Tuning an antibody against a bacterial ferredoxin-type protein

The target is a bacterial 2Fe-2S ferredoxin-type domain-containing protein: MAAELEAFQVTFLLPSGEQPTIPIGREEHIWDAASAAGIKLPAMCHQGYCLTCSARLVDGGEVDQTDSLVYYPEDRDAGFVLPCTGKPRSDLRLRTHQAKQMREFRKGRKLIAPYSWSEE

The starting antibody Fv is: VH: EVQLVQSGAEVKKPGASVKVSCKASGYLFPDVEIHWVRQAPGQGLEWIGGILYGYRIAFYRRKFQGRVTMTADTSTSTVYMELSSLRSEDTAVYYCARSTEYTPAFDYWGQGTLVTVSS VL: DVQVTQSPSSLSASVGDRVTITCRSSESLYDEDYGNLLSWYLHKPGKAPQLLIYEASKLQSGVPDRFSGSGSGTDFTLTISSLQPEDFATYYCQQLKEQPFTFGQGTKVEIK

The two are predicted to dock like this:
Amino acid sequence: MAAELEAFQVTFLLPSGEQPTIPIGREEHIWDAASAAGIKLPAMCHQGYCLTCSARLVDGGEVDQTDSLVYYPEDRDAGFVLPCTGKPRSDLRLRTHQAKQMREFRKGRKLIAPYSWSEE
Amino acid sequence: EVQLVQSGAEVKKPGASVKVSCKASGYLFPDVEIHWVRQAPGQGLEWIGGILYGYRIAFYRRKFQGRVTMTADTSTSTVYMELSSLRSEDTAVYYCARSTEYTPAFDYWGQGTLVTVSS
Amino acid sequence: DVQVTQSPSSLSASVGDRVTITCRSSESLYDEDYGNLLSWYLHKPGKAPQLLIYEASKLQSGVPDRFSGSGSGTDFTLTISSLQPEDFATYYCQQLKEQPFTFGQGTKVEIK
Repeated sequence: MAAELEAFQVTFLLPSGEQPTIPIGREEHIWDAASAAGIKLPAMCHQGYCLTCSARLVDGGEVDQTDSLVYYPEDRDAGFVLPCTGKPRSDLRLRTHQAKQMREFRKGRKLIAPYSWSEE
Repeated sequence: EVQLVQSGAEVKKPGASVKVSCKASGYLFPDVEIHWVRQAPGQGLEWIGGILYGYRIAFYRRKFQGRVTMTADTSTSTVYMELSSLRSEDTAVYYCARSTEYTPAFDYWGQGTLVTVSS
Repeated sequence: DVQVTQSPSSLSASVGDRVTITCRSSESLYDEDYGNLLSWYLHKPGKAPQLLIYEASKLQSGVPDRFSGSGSGTDFTLTISSLQPEDFATYYCQQLKEQPFTFGQGTKVEIK
């Protein structure tokens, strides 16, 4: 009961320069909560696979990525987050629109980087 | 060039399962995706899901989650789609189609497999 | 889900005519990294669908250059500059911006 009501303050660092902050419950997917609050974030698969929704932690924090189809320890160590399947486990500051950066990171480490097709 | 050749037509009773195969002529790179699309009589095209071929990572449209399983056998260049708990609404022509990172579309399609679900 | 709607549902044209088919999306299909994620297909009865155009305007290898695609965001057009007898078919648009990947309802092109 108390754990299910726990919420964290999540700030989105948008490309526009806006930094909205909303409360997100510990069992809510970050992307869904953002969408419900009118914050427009990228997504495609909603399954933690395609990397389109990628974001990156600023100032640390903890995110549960166990719902993701593909999420590596290397991603966590580099601070990447997939909001479509990620659930907050602390207050977060997330730099959004990081798909290109995460795909380049994955490719540089010979990890699966789907949907990198428009980048020559 | 890649050709996708599917298994033959199936007639099934409600509650049964069907497994459709999709075999590529020639080599499939591990990072291609094979998608499944169906067309019920008189209806449009409906995407079911797909699989990242070499890594066997499958992703499904939510309405099919729990009833569909996609698998790959790289030794035979074949992908399978199994749909369980069949109902009459599942009567359709089922297509497999390829997608790659260089052509974000379904660039080669199988010939289709008619699955008929009748009492 | 992102909806795509085609217009018209059917049309009749003569060999040599210029034909246009439109596809409208309920949401923008533009992706900053990948462009406009819309494809066009040709489908004849008893045959596999055939890719014509991807990323809204890119012609698939082996497809005649009488086919072209244009548009961005939510409004897209497939154009056949000079209709040929083999172009009798049903045409579909498909968005690949967000799963589930949805198709338009189709446009049947009949040649008189």

The site is mostly loops, including Ala43 to Tyr49, Leu69, Val70, Ile112 and Tyr115 to Glu119, with Lys100 and Arg103 on a helix. Antibody residues are marked VH or VL, and unmarked residues are the target's. Numbering is sequential along each chain. All structures and binding effects here are computed, not measured, and may be mistaken.

1. What do VH p.Glu33Leu and VH p.Ile57Tyr do? The glutamate hydrogen-bonds to Tyr49 and Tyr115, and the isoleucine rests against Tyr49, Leu69 and Val70. Predicted binding is much weaker, so the start remains the working design. No reliable pose emerges, but leucine cannot make those hydrogen bonds, and tyrosine may be too bulky.

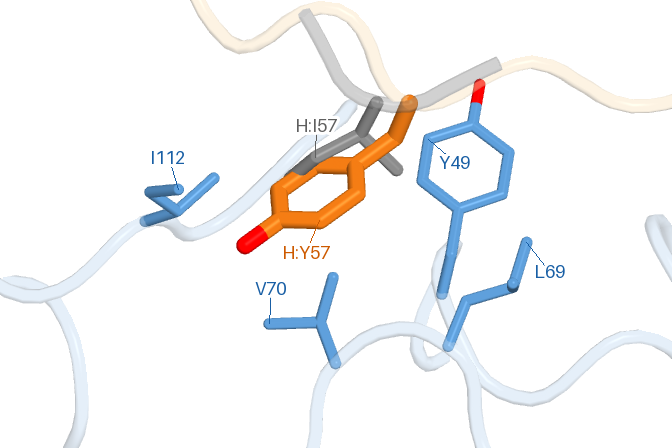
VH p.Ile57Tyr, with the old side chain gray, the new one orange, and target Tyr49, Leu69, Val70 and Ile112 blue. The close-ups each come from a single predicted structure, whose polar contacts are dashed; some don't hold up in repeat predictions, and the text doesn't count them.

2. How about VH p.Thr100Asn with VL p.Gln99Met? The threonine grazes Trp117, while the glutamine contacts Met44 and Cys45 and hydrogen-bonds to Gln47. Predicted affinity increases greatly, and both substitutions are kept. Asparagine still only grazes Trp117, to which VL Tyr34 gains a hydrogen bond. Methionine loses the Gln47 bond but retains the packing and a backbone hydrogen bond with Met44. It may suit these nonpolar neighbours better, though its share of the gain is unknown.

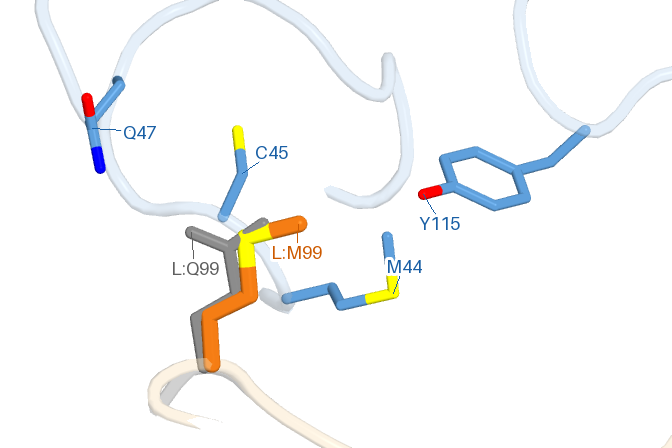
VL p.Gln99Met beside Met44, Cys45, Gln47 and Tyr115.

3. What follows from VH p.Ala58Pro and VH p.Asn100Asp, at positions that brush Leu69 and Trp117, respectively? The pair is disfavored by the calculation and dropped. Both light contacts persist, leaving the decline unexplained.

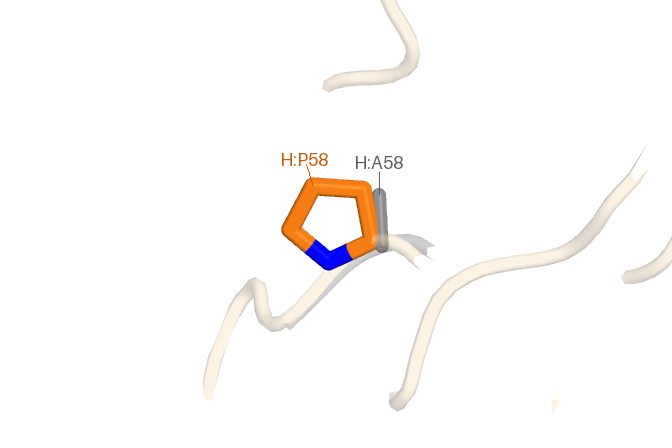
VH p.Ala58Pro, with no target residue near enough to draw.

4. How do VH p.Ile57Trp and VH p.Ala58Ile fare? VH Ile57 sits among Tyr49, Leu69, Val70 and Ile112, and the alanine just reaches Leu69. The variant is expected to be a far weaker binder and is discarded. Its pose is uncertain, but as in round 1, a large ring at VH 57 may crowd the patch.

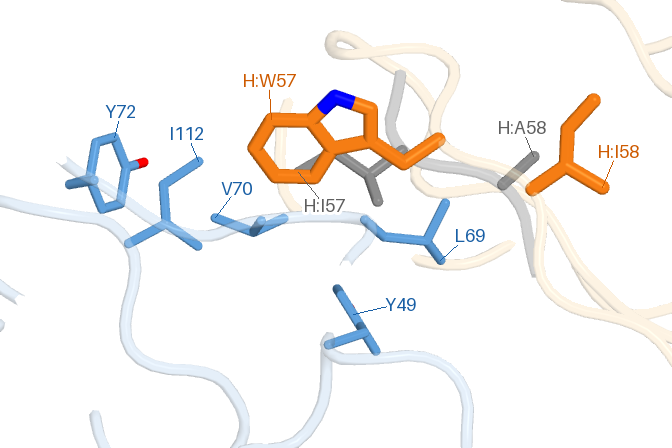
VH p.Ile57Trp and VH p.Ala58Ile near Tyr49, Leu69, Val70, Tyr72 and Ile112.

5. What about VH p.Tyr55Phe and VL p.Phe101Trp, where the old rings lie against Ile112 and Met44, respectively? Predicted binding is stronger, and both join the working design. Each ring keeps its partner. VH Asp31 gains a hydrogen bond to Trp117, VH Leu52 meets Ile112 and VH Tyr102 meets Ser118, while VL Tyr34 releases Trp117 and VH Tyr60 releases Gln47. A less polar ring by Ile112 or a broader one on Met44 could be responsible.

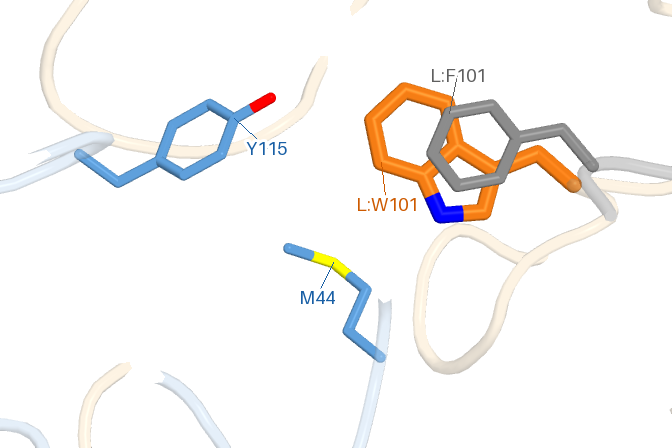
VL p.Phe101Trp beside Met44 and Tyr115.

6. What happens with VL p.Asp33Tyr and VL p.Glu98Arg? The aspartate skims Ala99, Lys100 and Arg103, and the glutamate hydrogen-bonds to His46. Predicted affinity decreases sharply, and neither is kept. The complex cannot be modelled reliably, though removing acids near two basic residues and a histidine plausibly costs attraction.

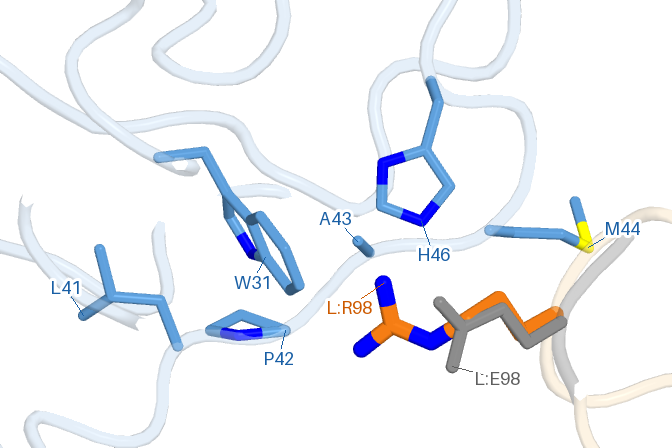
VL p.Glu98Arg, laid onto the earlier design's pose, near Trp31, Ala43, Met44 and His46.

7. Where do VH p.Pro104Ile and VL p.Glu32Gln lead? The proline leans on Tyr115, and the glutamate scarcely reaches His97. Predicted binding is essentially unchanged, and the working design stands. Both replacements preserve those contacts, which may explain the tie despite some shifts elsewhere.

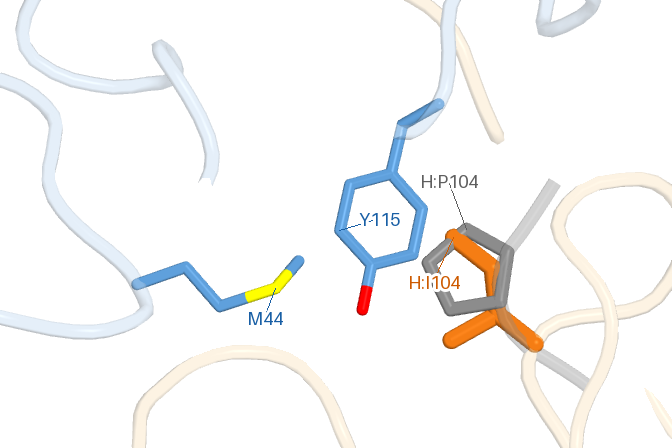
VH p.Pro104Ile beside Met44 and Tyr115.

8. What is the effect of VH p.Glu101Val with VL p.Lys58Pro? The glutamate, in CDR-H3, lies along Trp117 and forms backbone hydrogen bonds with it and Ser116. The lysine brushes Glu119. The predicted effect is negative, so both are dropped. Valine retains only a glancing touch on Trp117, proline has no lasting contact, and VL Tyr34 loses Arg103. The branched valine may disturb the backbone pairing.

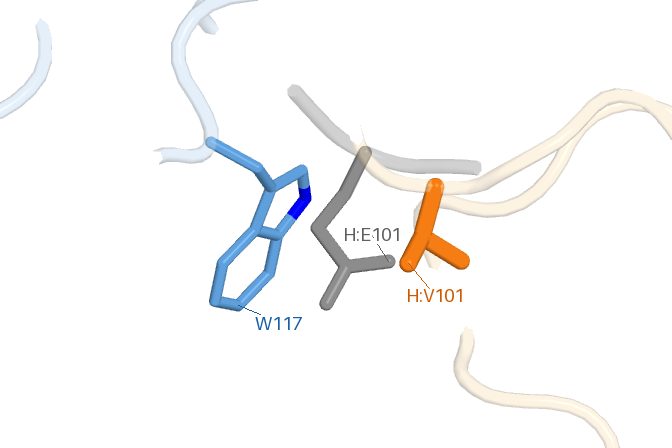
VH p.Glu101Val beside Trp117.

9. How does CDR-L1 respond to VL p.Glu32Ser and VL p.Tyr34Leu? The glutamate grazes His97, while the tyrosine touches and hydrogen-bonds to both Arg103 and Tyr115, the latter at its backbone. The calculation favors the pair, and both carry forward. Serine makes no stable contact, and leucine keeps only the Tyr115 packing. VL Asp33 settles against Lys100, perhaps offsetting the lost bonds, although VL Glu55 now approaches the like-charged Glu119.

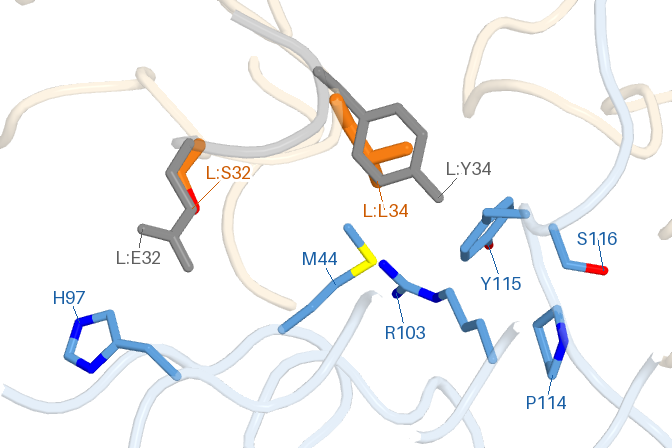
VL p.Tyr34Leu and VL p.Glu32Ser near Met44, His97, Arg103 and Tyr115.

10. What comes of VH p.Glu33Val and VH p.Phe59Ser? The glutamate bridges Tyr49 and Tyr115 with hydrogen bonds, and the phenylalanine presses on Tyr49. Predicted binding is far weaker, and the pair is set aside. Valine touches Tyr49 without either bond, and serine contacts Gln47 instead. Both substitutions probably loosen the hold on Tyr49.

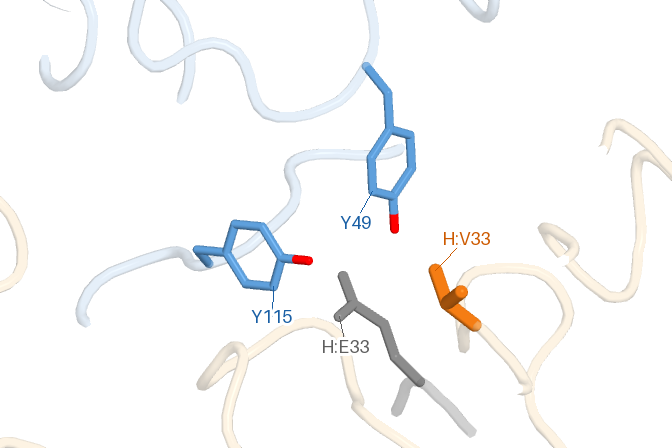
VH p.Glu33Val beside Tyr49 and Tyr115.

11. And VH p.Glu33Gly with VH p.Ile57Pro? These replace the same tyrosine bridge and the isoleucine covering Tyr49, Leu69 and Val70. The predicted effect is strongly negative, and neither stays. Glycine makes no persistent contact, and proline reaches only Leu69. Losing the bridge is a likely cause, as in rounds 1 and 10, though it never changes alone.

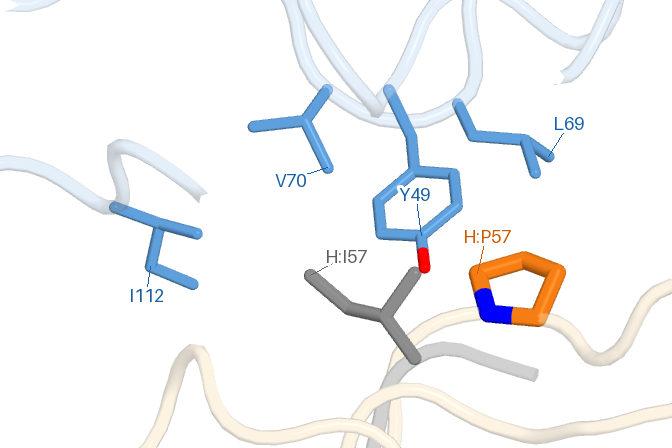
VH p.Ile57Pro near Tyr49, Leu69, Val70 and Ile112.

12. What do VL p.Leu34Arg and VL p.Trp101Tyr bring? The leucine rests on Tyr115 and the tryptophan on Met44. The pair is heavily disfavored by the calculation and rejected. Arginine hydrogen-bonds to the Tyr115 backbone but sits close to Arg103, while tyrosine only skims Met44 and Tyr115. Charge repulsion and thinner packing may both contribute.

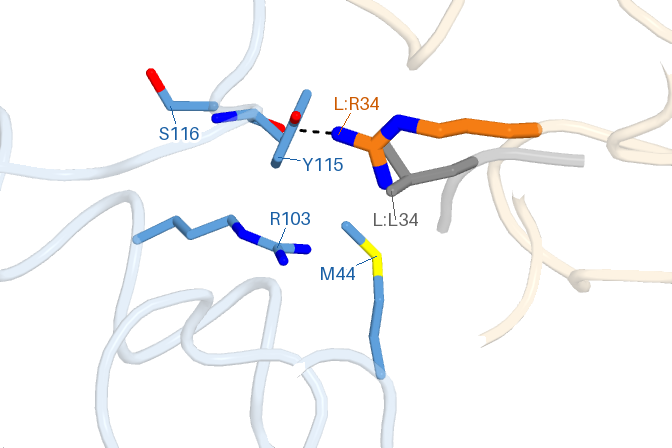
VL p.Leu34Arg near Met44, Arg103, Tyr115 and Ser116.

13. How do VH p.Phe55Tyr and VL p.Asp33Lys perform? The phenylalanine contacts Ile112, and the aspartate contacts Lys100. Predicted affinity decreases, so the working design holds. The restored tyrosine still meets Ile112, but lysine leaves Lys100 for faint contacts with Arg103, Tyr115, Ser116 and Ser118. Positive charge probably fits poorly beside this basic helix, though the reversion may also matter.

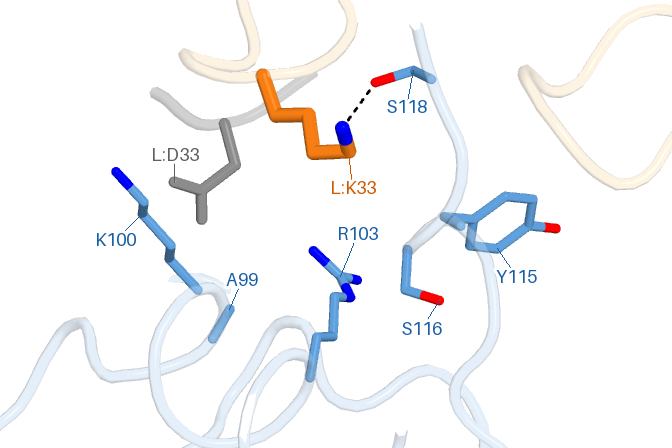
VL p.Asp33Lys near Ala99, Lys100, Arg103 and Tyr115.

14. What changes with VH p.Asp31Val and VL p.Glu98Asn? The aspartate lies against Trp117, and the glutamate hydrogen-bonds to His46. This variant is expected to be a weaker binder and is not kept. Valine hardly meets Trp117, which VH Phe29 also releases. Asparagine loses the His46 bond, possibly because it is too short, and either loss could explain the result.

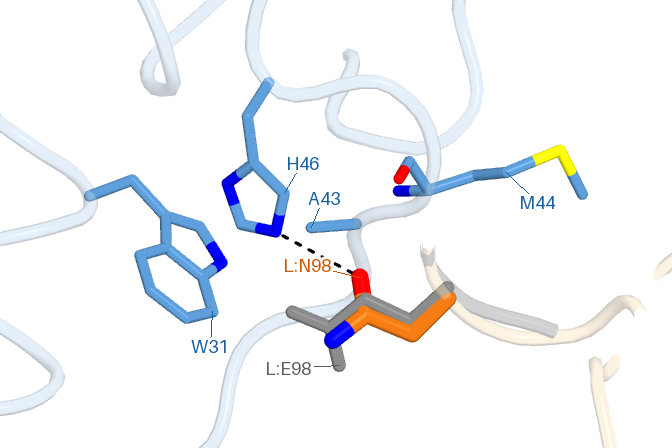
VL p.Glu98Asn near Trp31, Ala43, Met44 and His46.

15. What results from VH p.Leu52Val and VH p.Pro104His? The leucine spans Tyr49 and Ile112, and the proline spans Met44 and Tyr115. Predicted binding is much weaker, and both are dropped. Valine keeps only Tyr49 and histidine only Tyr115. Trp117 gains VL Leu34 but loses VH Phe29 and VH Asp31. Reduced nonpolar packing is a plausible cause.

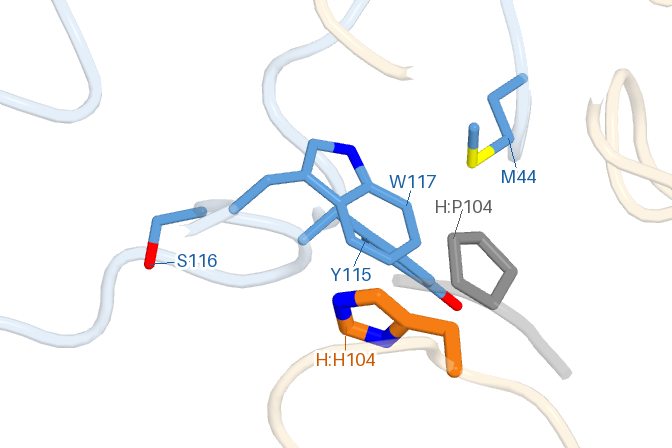
VH p.Pro104His near Met44, Tyr115, Ser116 and Trp117.

The best design combines the substitutions from rounds 2, 5 and 9: VH: EVQLVQSGAEVKKPGASVKVSCKASGYLFPDVEIHWVRQAPGQGLEWIGGILYGFRIAFYRRKFQGRVTMTADTSTSTVYMELSSLRSEDTAVYYCARSNEYTPAFDYWGQGTLVTVSS VL: DVQVTQSPSSLSASVGDRVTITCRSSESLYDSDLGNLLSWYLHKPGKAPQLLIYEASKLQSGVPDRFSGSGSGTDFTLTISSLQPEDFATYYCQQLKEMPWTFGQGTKVEIK

Its interface is modelled with confidence, and its predicted binding is far stronger than the starting antibody's.

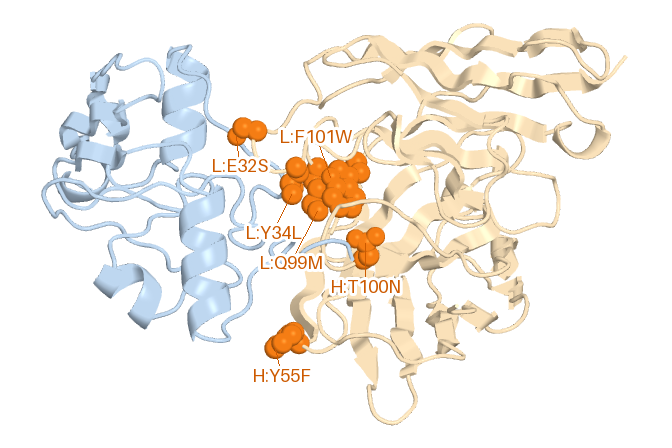
The final complex, with the target pale blue, the antibody pale orange and the substituted side chains as orange spheres.

What does this target want? Because the substitutions come in pairs, preferences at single positions are inferences. The predictions favor glutamate at VH 33, bridging Tyr49 and Tyr115, with nonpolar VH Leu52, VH Phe55, VH Ile57 and VH Phe59 covering the patch of Tyr49, Leu69, Val70 and Ile112. Around Met44 they favor VL Met99 and the broad ring of VL Trp101. Against Tyr115 they favor leucine at VL 34 and accept proline or isoleucine at VH 104. Acidic residues appear to suit three other places: VL Glu98 at His46, VL Asp33 at Lys100 and VH Glu101 along Trp117.

The predictions disfavor removing the tyrosine bridge, putting large rings or proline at VH 57, trimming the side chains around Tyr49, and bringing positive charge near Lys100, Arg103 or His46.